Designing a nanobody for the strand-and-helix face of a DUF6908 domain

The target is a bacterial DUF6908 domain-containing protein, and the site considered here poses a mixed chemical problem. One part is greasy: strand residues such as I10, V21, I36, F54, I56 and Y61 offer flat hydrophobic surface, and M105, I108 and A109 add more from a neighbouring helix. Polar groups sit right beside it, with D60 at the strand edge, N102 and K106 on the helix, and the exposed backbone of G58 and G59 in a loop. A binder has to fill the greasy part closely while still satisfying the polar groups around it.

Target sequence: MIEEGIYARIDNNPNYMPVVVEKVGNLPGYGEIISIAHYGKQNGDPMADPDMEFVIVGGDYYPISYRNDYLCQQQDVFTLDHEGKPEKINKILQEHLTRFANHWMKNIADQQNLN

The binder is a nanobody, a single antibody domain that makes contact mainly through three loops, CDR1, CDR2 and CDR3. Residues are numbered sequentially along each chain.

Starting nanobody: QVQLQESGGGLVQAGGSLRLSCAASGRTSSIIIMGWFRQAPGKEREFVATVLWILGTTVYADFVKGRFTLSRDNAKNMVYLQMNSLKPEDTAVYYCGAANSITGGNVLSAIDYWGQGTQVTVSS

Folding the sequences together gives this model.
Amino acid sequence: MIEEGIYARIDNNPNYMPVVVEKVGNLPGYGEIISIAHYGKQNGDPMADPDMEFVIVGGDYYPISYRNDYLCQQQDVFTLDHEGKPEKINKILQEHLTRFANHWMKNIADQQNLN
Amino acid sequence: QVQLQESGGGLVQAGGSLRLSCAASGRTSSIIIMGWFRQAPGKEREFVATVLWILGTTVYADFVKGRFTLSRDNAKNMVYLQMNSLKPEDTAVYYCGAANSITGGNVLSAIDYWGQGTQVTVSS
Repeated sequence: MIEEGIYARIDNNPNYMPVVVEKVGNLPGYGEIISIAHYGKQNGDPMADPDMEFVIVGGDYYPISYRNDYLCQQQDVFTLDHEGKPEKINKILQEHLTRFANHWMKNIADQQNLN
Repeated sequence: QVQLQESGGGLVQAGGSLRLSCAASGRTSSIIIMGWFRQAPGKEREFVATVLWILGTTVYADFVKGRFTLSRDNAKNMVYLQMNSLKPEDTAVYYCGAANSITGGNVLSAIDYWGQGTQVTVSS
């Protein structure tokens, strides 16, 4: 049942937040959604810094959202209809998040000694 | 520049098993996605299984149906594909592929480096 929750938790360096990878749902017309996140805490509550969601399509990772709870930021690539299906796409944001995600994953490797 | 070398292909009877190996060398610290793809004669190359390299998340094509398992050895820069319950329709050249980035699109178009391929033949 781990497939319905956490795929991975990476916590190799006490100087940095753990990285958590979770299955978080499915996007109609696309596929499985995962999140990759650093979580901090504020008064015992988990705080995303950040949490990015990706849809997995044909073995590729397509960023669909960014959330940072410390900065009160939420960015969504898709506008969804009433059935939860993608209706509109912000392609400029998607490209920006893809560049961010690539840099972020390399930073995770350095921070967590995975190089 | 990354070089990929597959091994482990061969001839096997239906219902049998094979284990493919892919060794990565060169500038491997830049790899984000690594995995297996296949191409049967007269068909387009198709995704089989990939791993998001540093995080270990694996994704499988629907036709795999739990028969194949992708695993990795980060220390050796190796990816393995354990193929069980093989069927004649699994006959193909199997390629290892690696990408330095996600593209938010088709994984085949994201692949920066390909191996030479290893033939898998499943007889009925």

Every structure and every binding outcome described here is computed, and none has been measured. In the starting model, CDR2 supplies much of the greasy contact: L52 rests on the target's Y61 and M105, I54 on M105, I108 and A109, and L55 on I10, V21 and I36. In CDR3, I102 sits among F54, Y61, P63, T98 and M105, while T103 hydrogen-bonds to D60. Each round below changes the best design so far.

Round 1 makes two changes in CDR2, L52G and I54V. The pair is predicted to be strongly damaging, so the starting design is kept. L52 had covered the target's Y61 and M105, and I54 had covered M105, I108 and A109. The model finds no reliable placement for the variant. Glycine has no side chain to cover Y61, which probably matters, though the two changes cannot be separated.

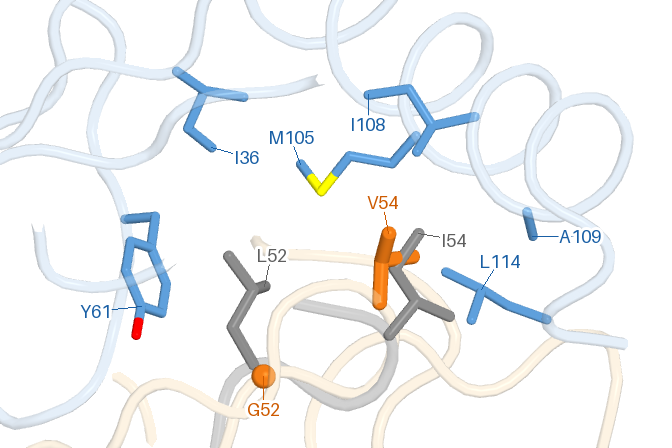
I54V and L52G laid onto the earlier design's pose, with the old side chains gray, the new ones orange and the target's I36, Y61, M105, I108, A109 and L114 blue. Here and below, any dashes link polar atoms that lie close in one sampled model; the text follows the consensus of the predictions, so the two can differ.

Round 2 pairs I32F in CDR1 with L52V in CDR2. This version ranks worse, and the starting design stays in place. I32 had touched the target's M105, and L52 had touched both M105 and Y61. The new side chains have no dependable modelled contacts. Valine is shorter than leucine and may leave part of that surface uncovered, but the phenylalanine could equally be responsible.

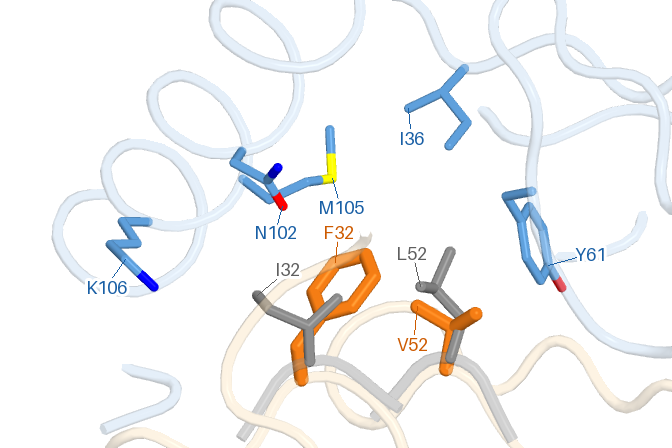
I32F and L52V beside the target's I36, Y61, N102, M105 and K106.

Round 3 introduces S30Y in CDR1 and G104S in CDR3. Predicted binding is reduced, and neither change is carried forward. S30 had only grazed the target's K106, whereas G104 lay lightly against a cluster that includes D60, Y61, Y62 and T98. The variant's pose is not trustworthy. Both replacements are larger than the originals, so crowding is a possible cause.

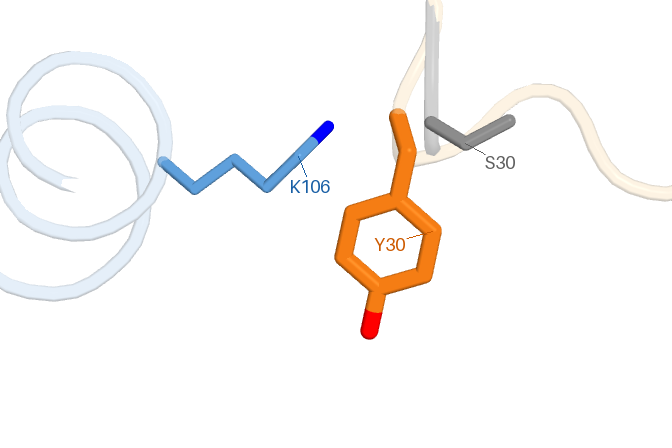
S30Y laid onto the earlier design's pose, near the target's K106.

Round 4 changes two CDR3 residues, N100V and T103G. The result is predicted to impair binding, and the best design so far is still the starting one. N100 had made only slight contact with the target's K106, but T103 had hydrogen-bonded to D60. Glycine has no side chain with which to keep that bond, a likely part of the loss. No confident model of the variant exists to test the idea.

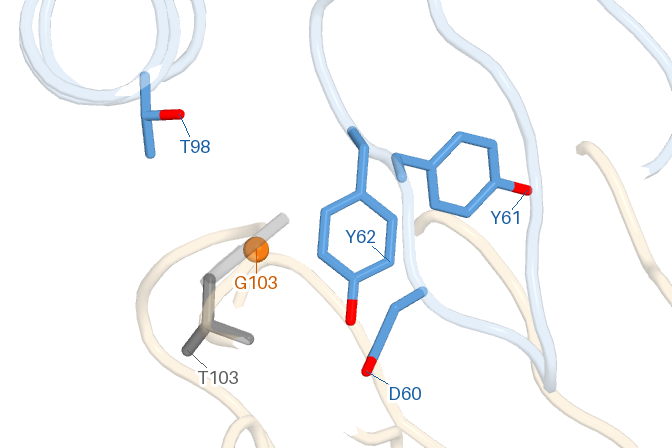
T103G beside the target's D60, Y61, Y62 and T98.

Round 5 combines T57S in CDR2 with I102L in CDR3. It ranks worse and is set aside. T57 had rested on the target's Y7. I102 had been far more embedded, touching F54, Y61, P63, T98 and M105, with its backbone hydrogen-bonded to the target's N102. Leucine is as greasy as isoleucine but branches differently, so shape may matter here. The modelled contacts are too uncertain to say which change did the harm.

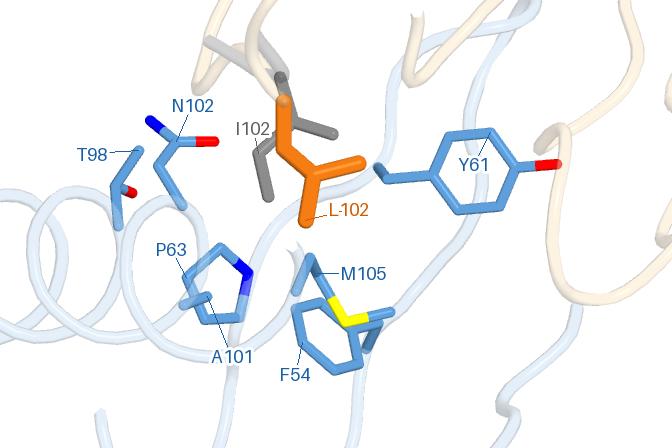
I102L beside the target's F54, Y61, P63, T98, A101, N102 and M105.

Round 6 tries L52F in CDR2 together with A110N in CDR3. The combination is predicted to be harmful, and the starting design remains the reference. L52 had covered the target's Y61 and M105, while A110 had only skimmed D60. No settled pose emerges for the pair. Phenylalanine is bulkier than leucine and may not fit the same space, although A110N could also contribute.

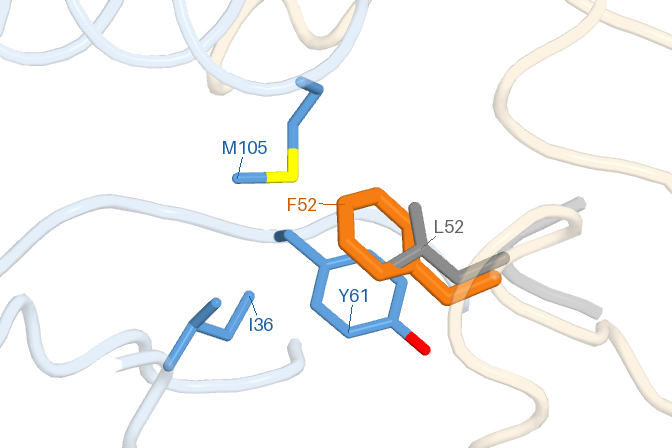
L52F beside the target's I36, Y61 and M105.

Round 7 makes T57V in CDR2 and T103S in CDR3. Predicted binding is improved by a large margin, and both changes are carried forward. Position 57 moves from contact with the target's Y7 to contact with Y61. S103 keeps the side-chain hydrogen bond to D60 that T103 had made and adds one from its own backbone. Two further backbone hydrogen bonds appear, from the binder's Y60 to the target's M1 and from the binder's V107 to the target's G58, while L52 loses its contact with M105. Valine's greasier side chain plausibly suits the tyrosine surface, but the gain belongs to the pair.

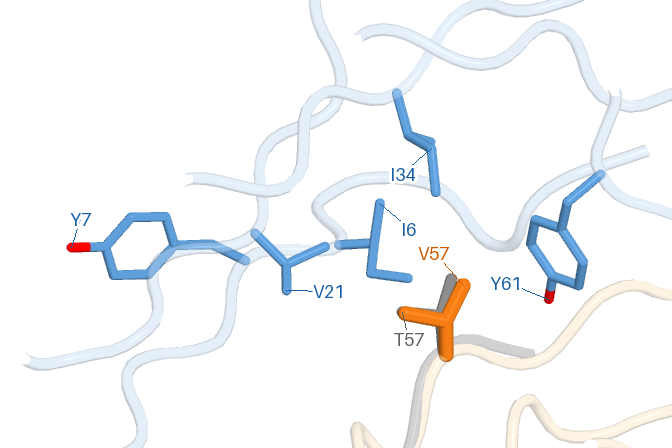
T57V beside the target's I6, Y7, V21, I34 and Y61.

Round 8 applies L52V in CDR2 and N106D in CDR3 to this new best design. The pair ranks far worse, and the round 7 design is retained. L52 had been resting on the target's Y61, and N106 had lightly touched V57, G58 and D60. The variant has no reliable pose. An aspartate near the target's own D60 could bring like charges together, though the shorter residue at position 52 is also a suspect.

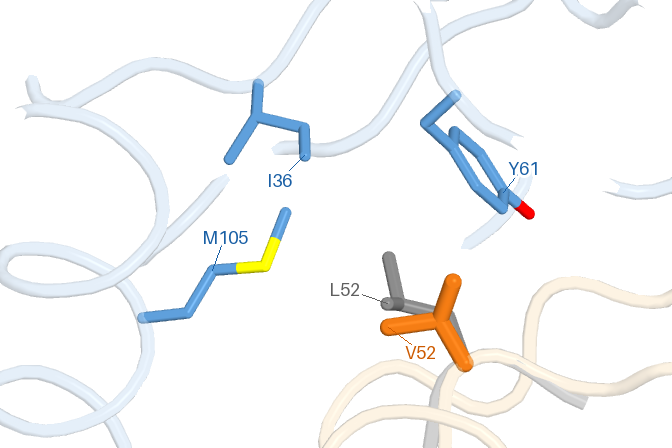
L52V beside the target's I36, Y61 and M105.

Round 9 alters neighbouring CDR3 residues with I102N and S103Y. This is predicted to be severely damaging, and both are dropped. I102 had covered the target's F54, Y61 and P63, and S103 had bonded to D60 through both side chain and backbone. The model cannot place the new pair with confidence. Polar asparagine is probably a poor match for the greasy surface that isoleucine had covered, but the much larger tyrosine may also disturb the loop.

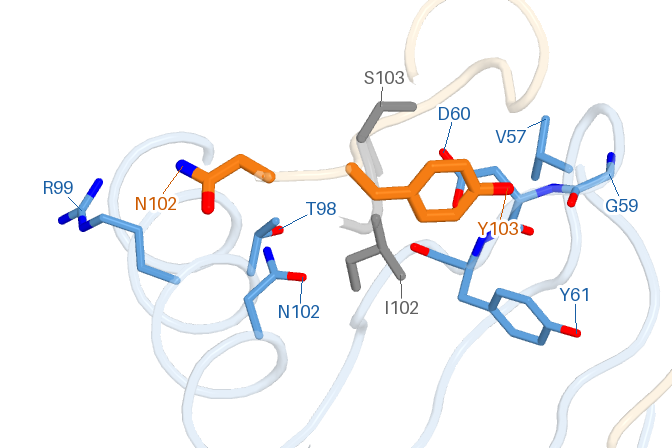
I102N and S103Y laid onto the earlier design's pose, with the target's V57, G59, D60, Y61, T98, R99 and N102.

Round 10 brings L55Q in CDR2 and S101R in CDR3. Predicted binding is greatly reduced, so the round 7 design stands. L55 had sat against the target's I10, V21 and I36, an entirely greasy group, while S101 had barely met N102. No firm contacts can be read from the variant. Putting polar glutamine against those three residues is a likely cost, with the share due to S101R unknown.

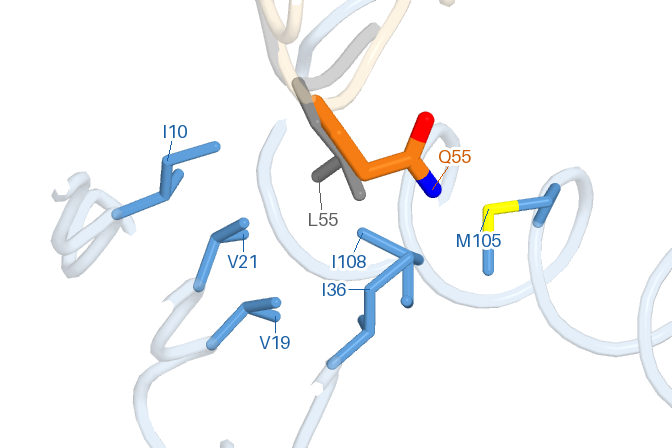
L55Q laid onto the earlier design's pose, with the target's I10, V19, V21, I36, M105 and I108.

Round 11 tests I102M and G104E, both in CDR3. The outcome is a steep predicted loss, and neither change is kept. I102 had covered the target's F54, Y61 and P63, and the backbone of G104 had hydrogen-bonded to D60. The variant's placement is unreliable. Glutamate would add negative charge close to D60, which may repel it, but methionine's different shape could matter as well.

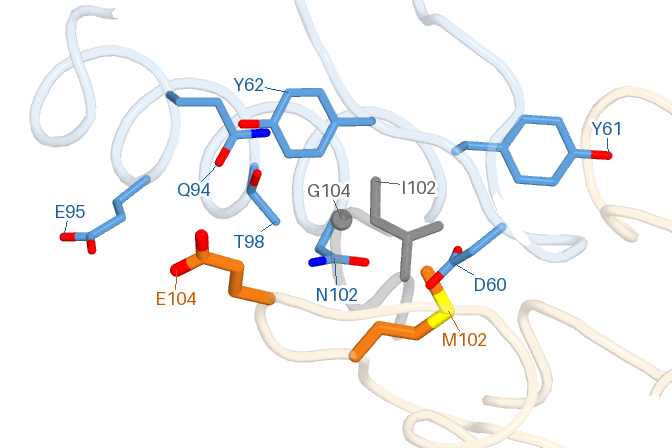
I102M and G104E laid onto the earlier design's pose, with the target's D60, Y61, Y62, Q94, E95, T98 and N102.

Round 12 joins V59I in CDR2 to I102Q in CDR3. It is predicted to impair binding badly, and the best design so far does not change. V59 had rested on the target's I56, and I102 on F54, Y61 and P63. The model gives no dependable position for either replacement. Isoleucine at 59 is only slightly larger than valine, so polar glutamine at 102 looks the likelier problem, though this remains an inference.

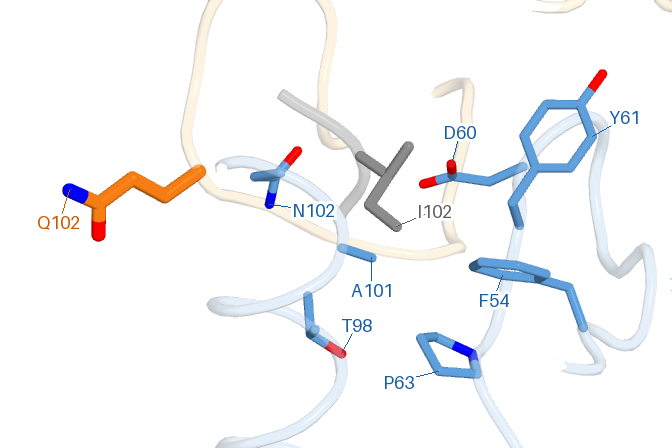
I102Q laid onto the earlier design's pose, with the target's F54, D60, Y61, P63, T98, A101 and N102.

Round 13 sets I54E in CDR2 beside S101T in CDR3. The variant ranks worse and is not adopted. Here the new contacts can be read: position 54 keeps the target's A109 and L114 but loses M105 and I108. T101 gains a contact with N102, and the binder's I32 reaches K106. Against that, I102 loses P63, and V107 loses both its backbone bond to G58 and its contact with G59. A charged glutamate is probably ill suited to the greasy helix surface that isoleucine had covered.

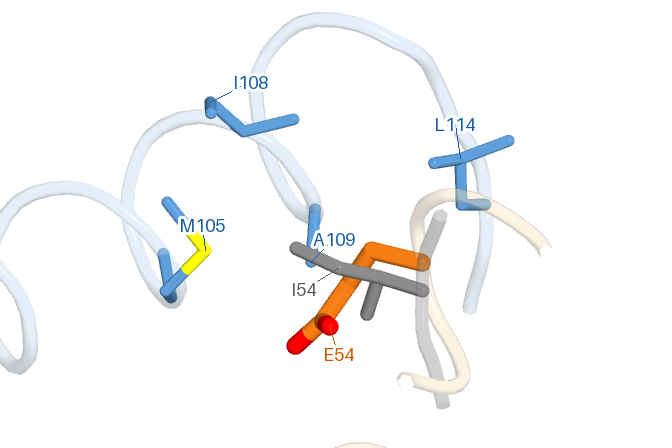
I54E beside the target's M105, I108, A109 and L114.

Round 14 takes S29A in CDR1 and I54Q in CDR2. Predicted binding drops sharply, and the round 7 design is kept again. Position 54 had touched the target's M105, I108, A109 and L114, and glutamine holds only A109. S29 had merely brushed N115, and A29 has no steady contact at all. The backbone bonds from the binder's Y60 to M1 and from V107 to G58 also disappear, while G105 gains one to D60. The loss of greasy contact at position 54 fits glutamine's polarity.

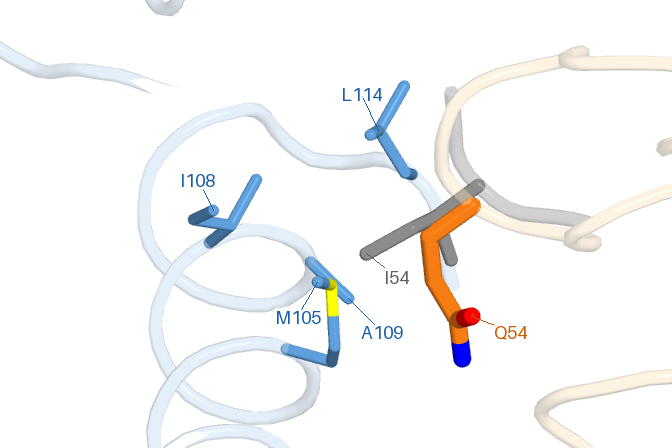
I54Q beside the target's M105, I108, A109 and L114.

Round 15 makes I32Y in CDR1 and V107S in CDR3. Together they are predicted to be advantageous, and both are carried forward. I32 had only lightly touched the target's M105 and K106. Y32 now contacts both, along with N102, and its side chain hydrogen-bonds to the backbone of N102. V107 gives up its contacts with G58, G59 and D60, and S107 forms a backbone hydrogen bond to Y62 instead. The whole pose shifts: S101 gains a hydrogen bond to N102, while I54 loses I108 and L114. Tyrosine offers both an aromatic ring and a polar hydroxyl, which plausibly suits this mixed patch, but V107S and the shift may share the credit.

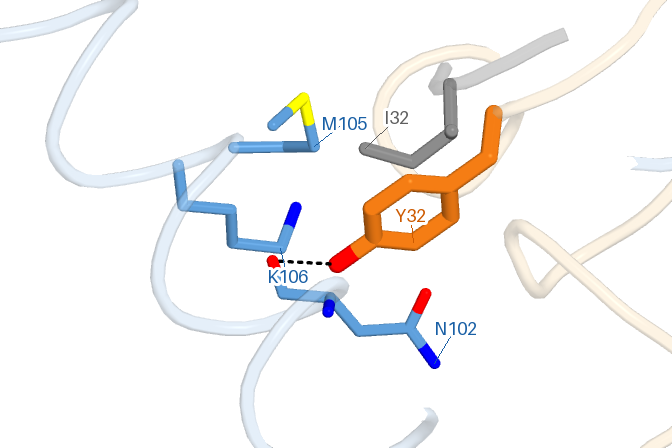
I32Y beside the target's N102, M105 and K106.

Round 16 changes S101N and G105D in CDR3 of the round 15 design. This version ranks far worse, and the changes are rejected. S101 had hydrogen-bonded to the target's N102, and G105 had lightly touched Y62, Q94, E95 and T98. The variant loses any confident pose. Aspartate beside the target's E95 could bring two negative charges together, although the loss of serine at 101 may count too.

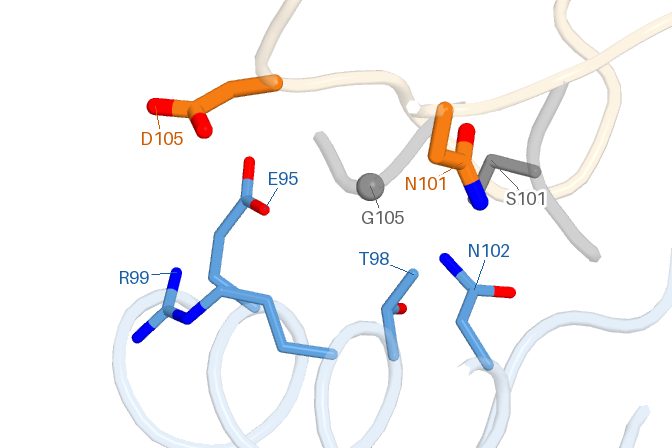
S101N and G105D laid onto the earlier design's pose, with the target's E95, T98, R99 and N102.

The best design overall is therefore the one from round 15. It carries I32Y, T57V, T103S and V107S, and its predicted binding is far better than that of the starting nanobody.

Final nanobody: QVQLQESGGGLVQAGGSLRLSCAASGRTSSIYIMGWFRQAPGKEREFVATVLWILGVTVYADFVKGRFTLSRDNAKNMVYLQMNSLKPEDTAVYYCGAANSISGGNSLSAIDYWGQGTQVTVSS

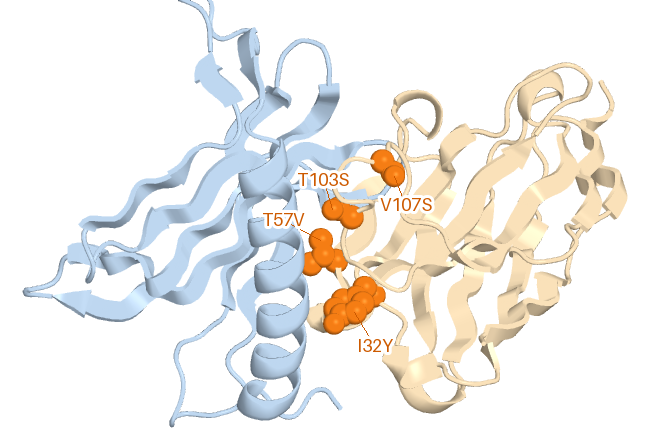
The whole final complex, target pale blue and binder pale orange, with the side chains that differ from the start as orange spheres.

What this target wants, as far as the predictions go, is a greasy core with a carefully placed polar rim. The core is carried by L52, I54 and L55 in CDR2 and I102 in CDR3. The predictions favor keeping all four. At 52, glycine, valine and phenylalanine all accompany losses; at 54, so do valine, glutamate and glutamine; at 102, so do leucine, methionine, asparagine and glutamine. Glutamine also accompanies a loss at 55. Every one of these changes came with a partner, so the pattern is more persuasive than any single round. V57 and V59 extend the greasy contact, and valine is the favored residue at both, with the same caution.

At the rim, position 32 appears to want an aromatic side chain that can also hydrogen-bond: tyrosine sits in the best design, while phenylalanine ranked worse alongside L52V. Position 103 favors a small hydroxyl side chain. Serine belongs to the best design, whereas glycine and tyrosine both came with losses. Serine also looks best left alone at 101, where arginine, threonine and asparagine all sat in weaker variants. S107 is part of a winning pair, but its own share is unknown.

The things to avoid are polar or charged side chains against the greasy strands and helix, and added negative charge in CDR3 near the target's D60 and E95. Glycines 104 and 105 are also best kept, since every replacement tried there came with a predicted loss. Single changes at positions 32, 57, 103 and 107 would show which of them truly carry the predicted gains.